# Substitutions in a nanobody against a tRNA methyltransferase

Target sequence: MTSFTVIGHTACTDASFPLDDLPGKGGRMDLLCRAVASSLFLSHGIREDTTCDIMLLGQPHPGRIIRFDGSALRSLSPDERNIASSIKRALAIPAGKTFREAGPGLLTRKGTLADQLSEKHYAVLDESGVDIRKVATEELPDAFLLSDNRNFSDDEMELIRDIPKYSLGPAIVHADHAIVLILNEIDRRRSGWI

Starting nanobody sequence: QVQLVETGGGLVQPGGSLRLSCTASGFTFSDSGMRWVRQAPGKGLEWLSGITSHINLTTYADSVKGRFTISRDNAKNTLYLQMNSLQPDDTAVYFCAAYVPDPSSSPRGYDLKPYWGQGTQVTVSS

Structure prediction before any mutation:
């Protein structure tokens, strides 16, 4: 089981955003949709052992979490518009502190980064981190935290201070590409490829 | 030189309790995140719980949530694991681990160096 949390610092937290302006009125919802797609889709199917959580910290009510659970998802396609439609459906559901189902494999709750970090053993994917190739397989956690196009805030940095930070390579890449790179690293280690 | 020494292991009956301690030296304990990990006979390592250095954020694996409690005493440089409702499946060697900040590392973030103790045996048996 591999889990992702991707922070959307400006992502809209209600269902009001239009599907034709994900970057603008969606508050960079396009980035979160691409991260979900990169987490879950293979050429011929969905990664059934993978979960992608997106954290929506934009307006009107920061602190909404939407979970895409690959083991239970049905009828999702990798295009941004389809994923954004699922996000809108999840946002239409009243949410409390525990996950509530918005559809098969689609869940939502109110929550904070501290809540996410308390649920699993995380590493942070960050370009300034230790080269992942120097990390032994038994030391890799199965949960990874990524930021969107913005740096972690000061409050977020305090929460992750004690959490290992790993680099996936010398190039600085977007969150969706970082997800592909870490999944490839995990796939290779599990299958015995170098 | 970093040292982590676990104590408090032993033999206990099912349903019993134990409190493990991990005494730390050779680093600034109050600046380091701490964790408990176990290894059952013939099994791999299982991460159990973690606690942060400055805000005491605690995290638990599902297998121990509600039964185990991690805590720390920075004045004594000691990490604790209170284990309640112990079952035979909890039989393992228990290790404490530290992630120690390396200030000579990356300028954008802190590299954390992992250190492990030698472990203490916990046996849950009738």
């Amino acid at each position: 089981m591999t889990s992702f949390t991707v922070i959307g610092h400006t992502a809209c937290t209600d269902a009001s955003f239009p599907l034709d302006d994900l970057p603008g009125k969606g508050g960079r919802m396009d980035l979160l949709c691409r991260a979900v797609a990169s987490s879950l889709f293979l050429s011929h199917g969905i990664r059934e052992d993978t979960t992608c959580d997106i954290m929506l910290l934009g307006q009107p009510h920061p602190g909404r979490i939407i979970r895409f659970d690959g083991s239970a998802l049905r009828s999702l396609s990798p295009d941004e518009r389809n994923i954004a439609s699922s996000i809108k459906r999840a946002l239409a559901i009243p949410a409390g502190k525990t996950f509530r189902e918005a559809g098969p494999g689609l869940l939502t709750r109110k929550g904070t980064l501290a809540d996410q970090l308390s649920e699993k053993h995380y590493a942070v994917l960050d370009e300034s981190g230790v080269d992942i190739r120097k990390v032994a397989t038994e030391e890799l956690p199965d949960a990874f935290l990524l930021s969107d196009n913005r740096n972690f805030s000061d409050d977020e940095m305090e929460l992750i201070r004690d959490i290992p930070k790993y680099s996936l390579g010398p190039a600085i890449v977007h969150a969706d590409h970082a997800i592909v790179l870490i999944l490839n690293e995990i796939d290779r280690r599990r299958s015995g490829w170098i | 030189q970093v040292q982590l020494v676990e104590t408090g292991g032993g033999l206990v009956q099912p349903g019993g309790s134990l409190r493990l301690s991990c005494t730390a030296s050779g680093f600034t304990f109050s600046d380091s995140g701490m964790r408990w990990v176990r290894q059952a006979p013939g099994k791999g390592l299982e991460w159990l719980s973690g606690i942060t250095s400055h805000i005491n954020l605690t995290t638990y694996a599902d297998s121990v949530k509600g039964r185990f409690t991690i805590s720390r005493d920075n004045a004594k440089n000691t990490l604790y694991l209170q284990m309640n409702s112990l079952q035979p499946d909890d039989t393992a060697v228990y290790f404490c681990a530290a992630y120690v900040p390396d200030p000579s590392s990356s300028p954008r973030g802190y590299d954390l160096k992992p250190y492990w103790g030698q472990g203490t045996q916990v046996t849950v048996s009738s």

The target was tRNA (pseudouridine(54)-N(1))-methyltransferase from Methanospirillum hungatei JF-1, and the binder was a 126-residue nanobody. All structures and binding outcomes here were computed, not measured. Numbering runs sequentially along each chain rather than following an antibody scheme.

The site centred on target residues 114–121 and 158–164. In the binder's CDR2 loop, Ser53 hydrogen-bonded to target Asp162, and His54 to target Glu158 and Arg161. In CDR3, Tyr99 and Leu112 rested against target Pro164. Each trial altered the baseline, meaning the best design so far.

## Trial 1: Glycine 33 to tyrosine, arginine 35 to glutamine

With these CDR1 substitutions, predicted association deteriorated, and both were discarded. Binder Gly33 and Arg35 had grazed target Asp162, but the variant could not be placed reliably. Tyrosine may have crowded the interface, though its effect was not isolated.

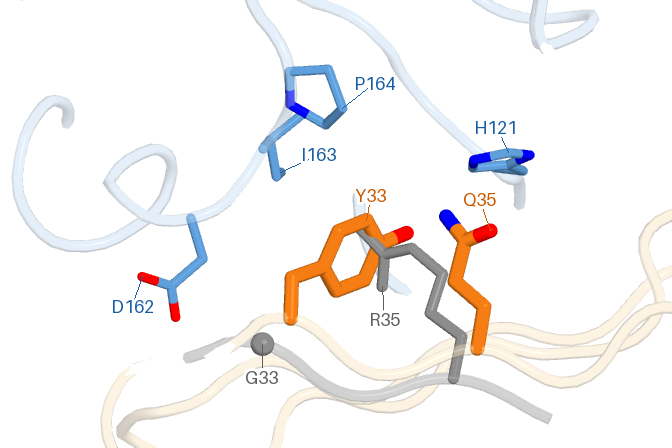
Glycine 33 to tyrosine and arginine 35 to glutamine, with old side chains gray, new ones orange, and target His121, Asp162, Ile163 and Pro164 blue. The close-ups each come from a single predicted structure, whose polar contacts are dashed; some don't hold up in repeat predictions, and the text doesn't count them.

## Trial 2: Aspartate 31 to lysine, arginine 35 to tyrosine, leucine 112 to isoleucine

This sequence was predicted to bind about as tightly as the baseline, which stayed. Binder Tyr35 gained a hydrogen bond to the backbone of target Asp162, while Lys31 remained peripheral. Binder Ile112 lost leucine's close fit against target residues 162–164, so gains and losses may have cancelled.

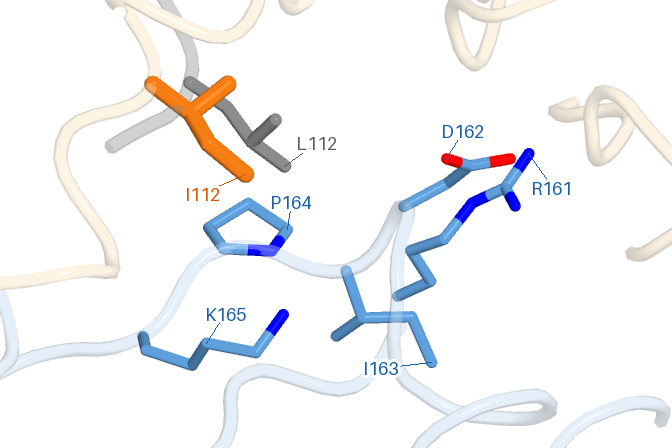
Leucine 112 to isoleucine, with target Arg161 through Lys165.

## Trial 3: Glycine 33 to serine, aspartate 111 to isoleucine

Versus the baseline, this pair bound far worse in the model and was dropped. Binder Gly33 had lain near target Asp162, and binder Asp111 against target Val130. No dependable structure emerged to explain the loss, although two setbacks involving Gly33 hinted that glycine mattered there.

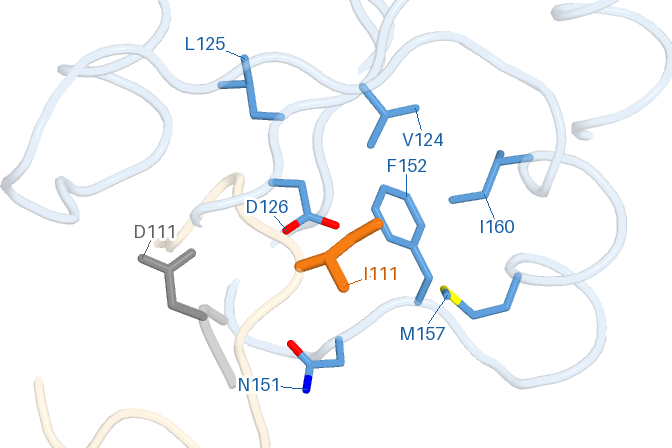
Aspartate 111 to isoleucine, with the old binder overlaid on the new pose, and target residues including Asp126, Phe152 and Met157.

## Trial 4: Glycine 109 to phenylalanine, aspartate 111 to isoleucine

These CDR3 substitutions enhanced predicted binding, and both entered the baseline. Binder Gly109 had only brushed target Ser128, whereas phenylalanine lay against target Asp126, Ser128, Met157 and Lys165. Binder Ile111 retained the contact with target Val130, and binder Arg108 gained a salt bridge to target Asp154. The ring plausibly buried surface that glycine left open, although removing aspartate's charge near an acidic region could also have helped.

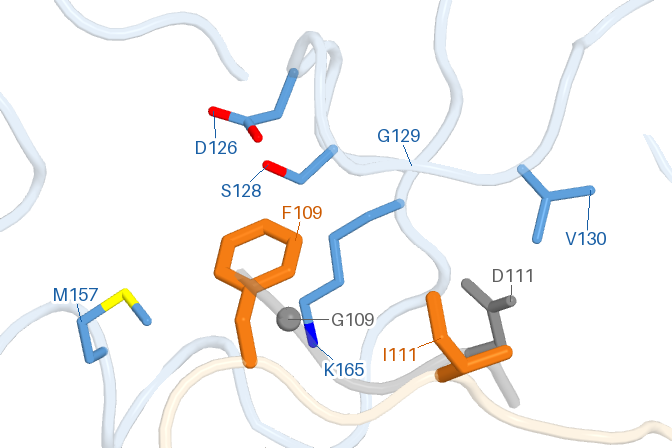
Glycine 109 to phenylalanine and aspartate 111 to isoleucine, with target Asp126, Ser128, Val130, Met157 and Lys165.

## Trial 5: Threonine 52 to leucine

This variant and the baseline were expected to bind about equally, so threonine stayed. Leucine pressed against target Asp162, which threonine had scarcely reached, but offered its charge no partner. Meanwhile, binder Leu57 lost contact with target Leu117 and Ser118, perhaps offsetting the added packing.

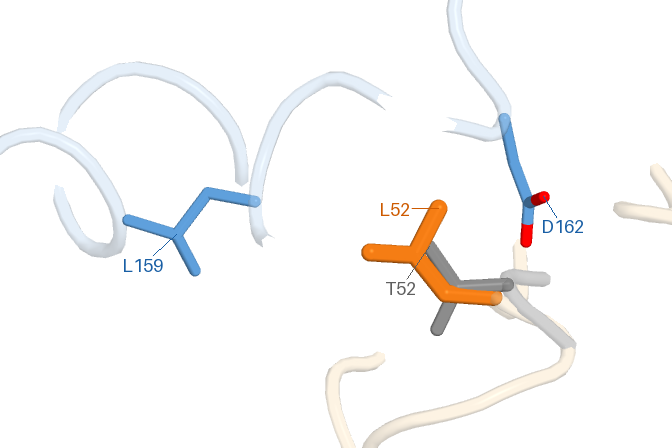
Threonine 52 to leucine, with target Leu159 and Asp162.

## Trial 6: Aspartate 31 to tyrosine, phenylalanine 109 to aspartate

With these substitutions, computed association deteriorated sharply, and neither was kept. Binder Asp109 gave up most of the ring's packing and brought a negative charge close to target Asp126. Its hydrogen bond to target Ser128 apparently could not compensate. Binder Tyr31 also lost the baseline's salt bridge to target Arg161, so either substitution could have contributed.

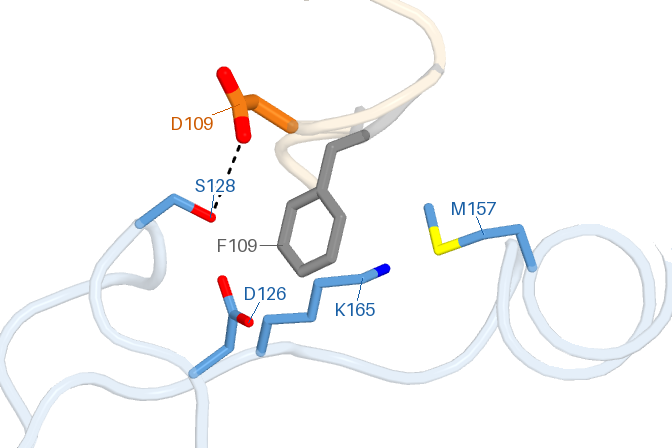
Phenylalanine 109 to aspartate, with target Asp126, Ser128, Met157 and Lys165.

## Trial 7: Threonine 58 to glutamate

The sequence containing glutamate bound with roughly unchanged tightness in the model and was not adopted. Both side chains merely skimmed target Ser118, suggesting that this position contributed little directly.

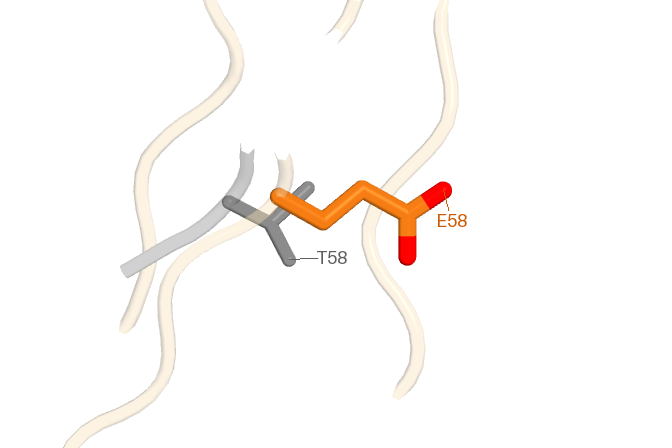
Threonine 58 to glutamate, with no target residue near enough to draw.

## Trial 8: Tyrosine 110 to proline

Versus the baseline, the proline variant was predicted to bind better, and it was carried forward. Both residues rested on target Arg161, but neighbouring contacts grew: binder Phe109 reached target Ile160, and binder Leu112 met target Pro164. Proline restricts the backbone, so it may have held CDR3 in a better-fitting shape.

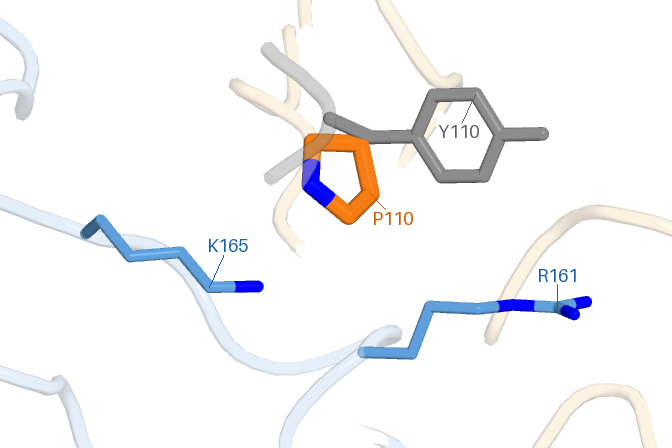
Tyrosine 110 to proline, with target Arg161 and Lys165.

## Trial 9: Phenylalanine 109 to glycine, isoleucine 111 to tyrosine

A large impairment of predicted binding followed, and the baseline stood. Binder Phe109 had covered target Asp126, Phe152, Met157, Ile160 and Lys165, whereas glycine made no lasting contact. Binder Tyr111 leaned on target Val130, probably a poor exchange for that largely hydrophobic patch.

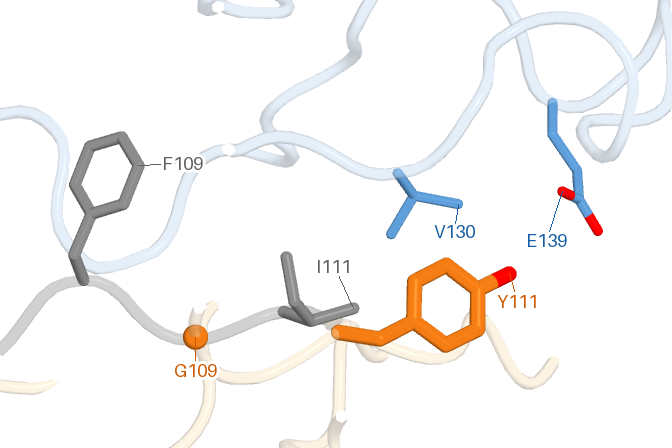
Phenylalanine 109 to glycine and isoleucine 111 to tyrosine, with the old binder overlaid on the new pose, and target Val130 and Glu139.

## Trial 10: Threonine 52 to arginine, serine 53 to alanine, proline 114 to leucine

This variant was computed to bind tighter and became the baseline. Unlike threonine, binder Arg52 formed a salt bridge with target Asp162 and a hydrogen bond to the backbone of target Leu159. Binder Ala53 kept its backbone hydrogen bond to target Asp162 but lost serine's side-chain bond. Binder Leu114 settled against target Glu139, which proline had hardly touched. Arginine's reach and charge seemed well suited here, but a joint gain did not show that every substitution helped.

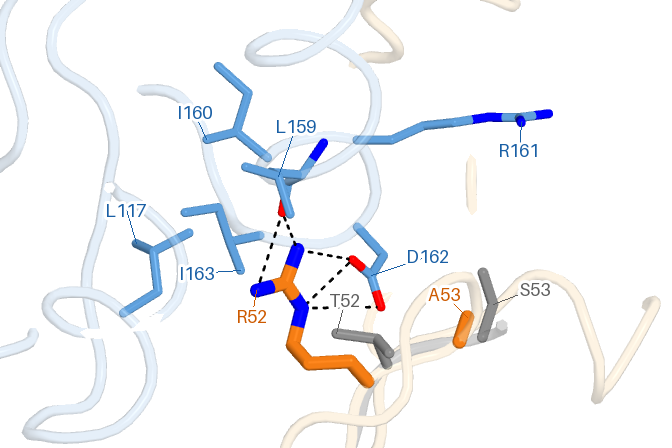
Threonine 52 to arginine and serine 53 to alanine, with target Leu117 and Leu159 through Ile163.

## Trial 11: Tyrosine 99 to leucine

With leucine, modelled association deteriorated, so tyrosine remained. Both contacted target Pro164, leaving no clear local explanation. Binder Trp47 lost its contacts with target Glu138 and Glu139, suggesting that the aromatic ring helped seat the wider interface.

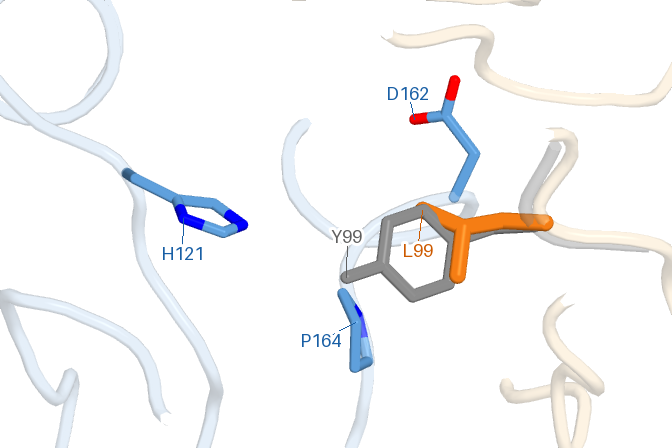
Tyrosine 99 to leucine, with target His121, Asp162 and Pro164.

## Trial 12: Arginine 52 to isoleucine, alanine 53 to serine, leucine 114 to valine

This sequence was predicted to bind more loosely and was set aside. Binder Ile52 touched target Leu117 and Ile163 but lacked arginine's salt bridge and hydrogen bond, while the shorter binder Val114 lost hold of target Glu139. These losses probably outweighed the restored hydrogen bond between binder Ser53 and target Asp162.

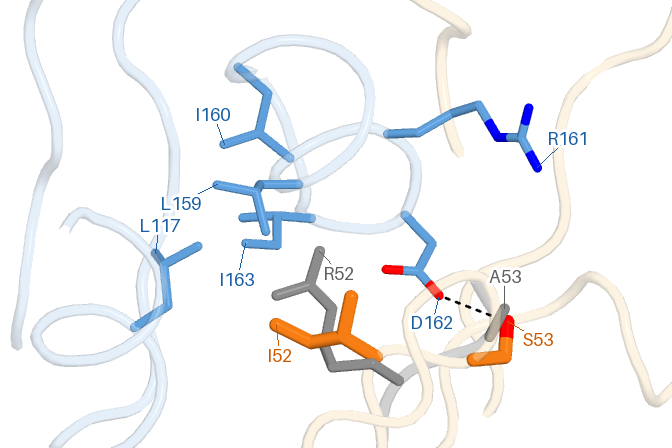
Arginine 52 to isoleucine and alanine 53 to serine, with target Leu117 and Leu159 through Ile163.

## Trial 13: Proline 110 to tyrosine

Versus the baseline, this reversal bound slightly worse in the model, so proline stayed. Tyrosine still met target Arg161, but a backbone hydrogen bond to target Lys165 disappeared, as did binder Phe109's contact with target Phe152. This again suggested that proline shaped the loop.

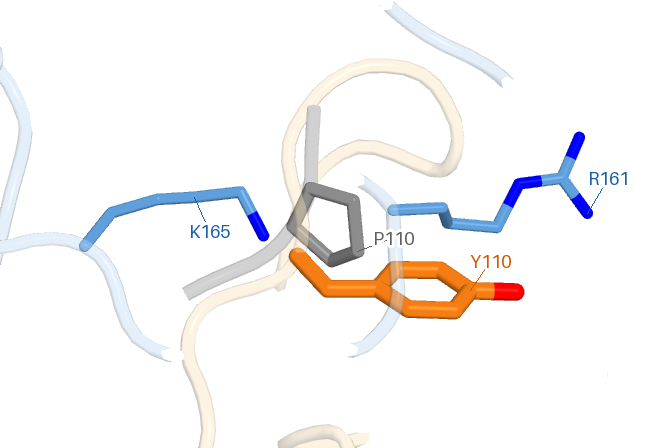
Proline 110 to tyrosine, with target Arg161 and Lys165.

## Trial 14: Alanine 53 to histidine, arginine 108 to tyrosine, phenylalanine 109 to arginine

These substitutions severely impaired predicted binding and were rejected. They removed binder Arg108, the salt-bridge partner of target Asp154, and the Phe109 ring, while adding bulk beside target Asp162. Any of these could have hurt, and the variant's placement was too uncertain to interpret.

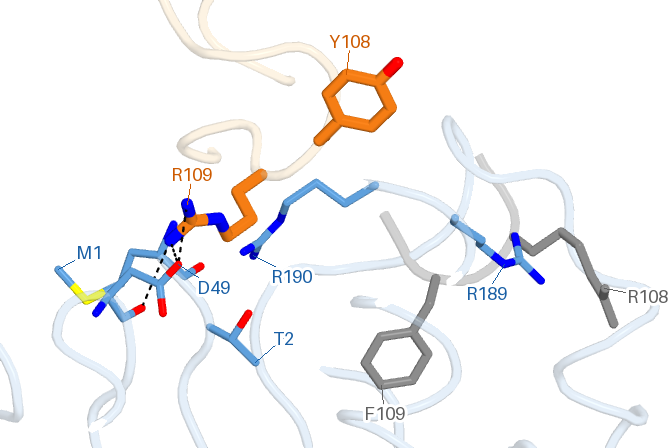
Phenylalanine 109 to arginine and arginine 108 to tyrosine, with the old binder overlaid on the new pose, and target Met1, Thr2, Asp49, Arg189 and Arg190.

## Trial 15: Alanine 53 to arginine, histidine 54 to tyrosine, tyrosine 99 to threonine

This variant was expected to bind far more weakly than the baseline, which was retained. Binder Arg53 formed a salt bridge with target Glu158 but approached the positive target Arg161. Binder Tyr54 engaged target Glu158 and Leu159 in place of Arg161 and Asp162, and binder Thr99 scarcely reached target Pro164. Repulsion and lost packing may have outweighed the new polar bonds.

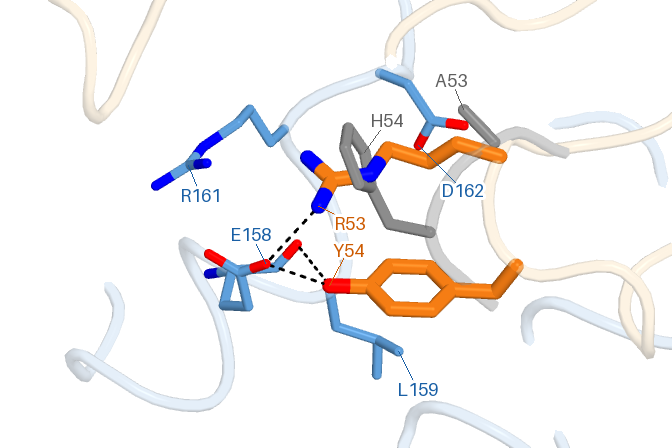
Histidine 54 to tyrosine and alanine 53 to arginine, with the old binder overlaid on the new pose, and target Glu158, Leu159, Arg161 and Asp162.

## Trial 16: Alanine 53 to serine

With serine alone, predicted association improved, and the substitution was kept. Its hydroxyl added a hydrogen bond to target Asp162 while preserving the backbone bond and packing. Binder His54 also gained a hydrogen bond to the backbone of target Glu158. In hindsight, trial 10 probably succeeded despite alanine, and trial 12 fell short despite serine.

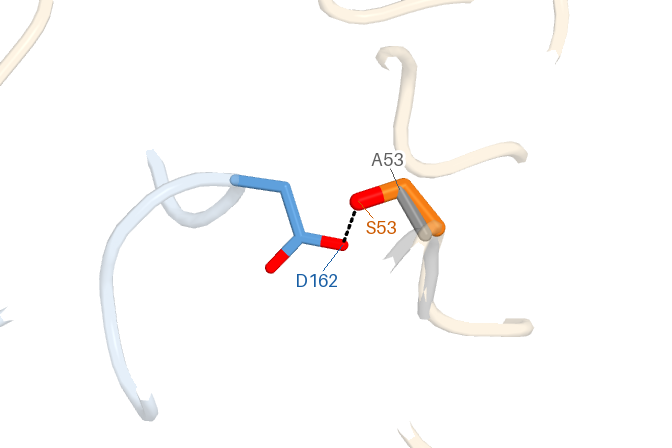
Alanine 53 to serine, with target Asp162.

## The resulting design

The best design came from trial 16 and was predicted to bind far better than the start. It carried threonine 52 to arginine, glycine 109 to phenylalanine, tyrosine 110 to proline, aspartate 111 to isoleucine and proline 114 to leucine.

Final sequence: QVQLVETGGGLVQPGGSLRLSCTASGFTFSDSGMRWVRQAPGKGLEWLSGIRSHINLTTYADSVKGRFTISRDNAKNTLYLQMNSLQPDDTAVYFCAAYVPDPSSSPRFPILKLYWGQGTQVTVSS

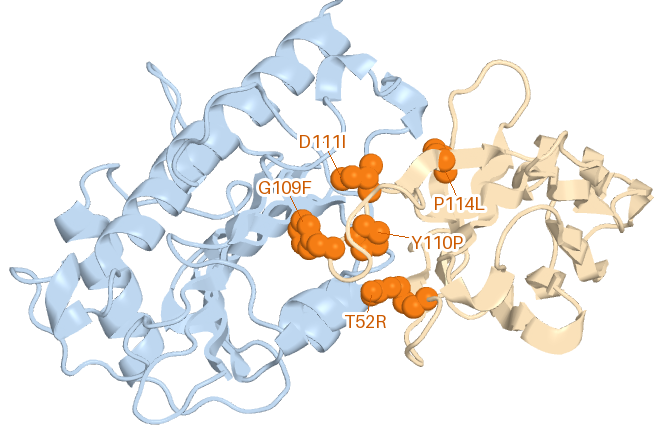
The final complex, with the target pale blue, the binder pale orange, and side chains differing from the start as orange spheres.

## What this target wanted from a binder

The predictions favored a polar grip on target Asp162, supplied by a long, positive Arg52 and a small, hydrogen-bonding Ser53 on the binder, with His54 alongside. They also favored an aromatic binder Phe109 over target Phe152, Met157 and Ile160, flanked by a rigid Pro110 and by Arg108, which paired with target Asp154. Binder Tyr99 was preferred to leucine against target Pro164. The binder's nonpolar Ile111, Leu112 and Leu114 added packing, although none was tested alone.

The predictions disfavored designs with glycine or a charged residue at binder position 109, bulky residues at 53, smaller residues at 99, or a replacement for Gly33. Most of those warnings came from combined substitutions, so they were less certain than the isolated preferences for Ser53, Tyr99 and Pro110.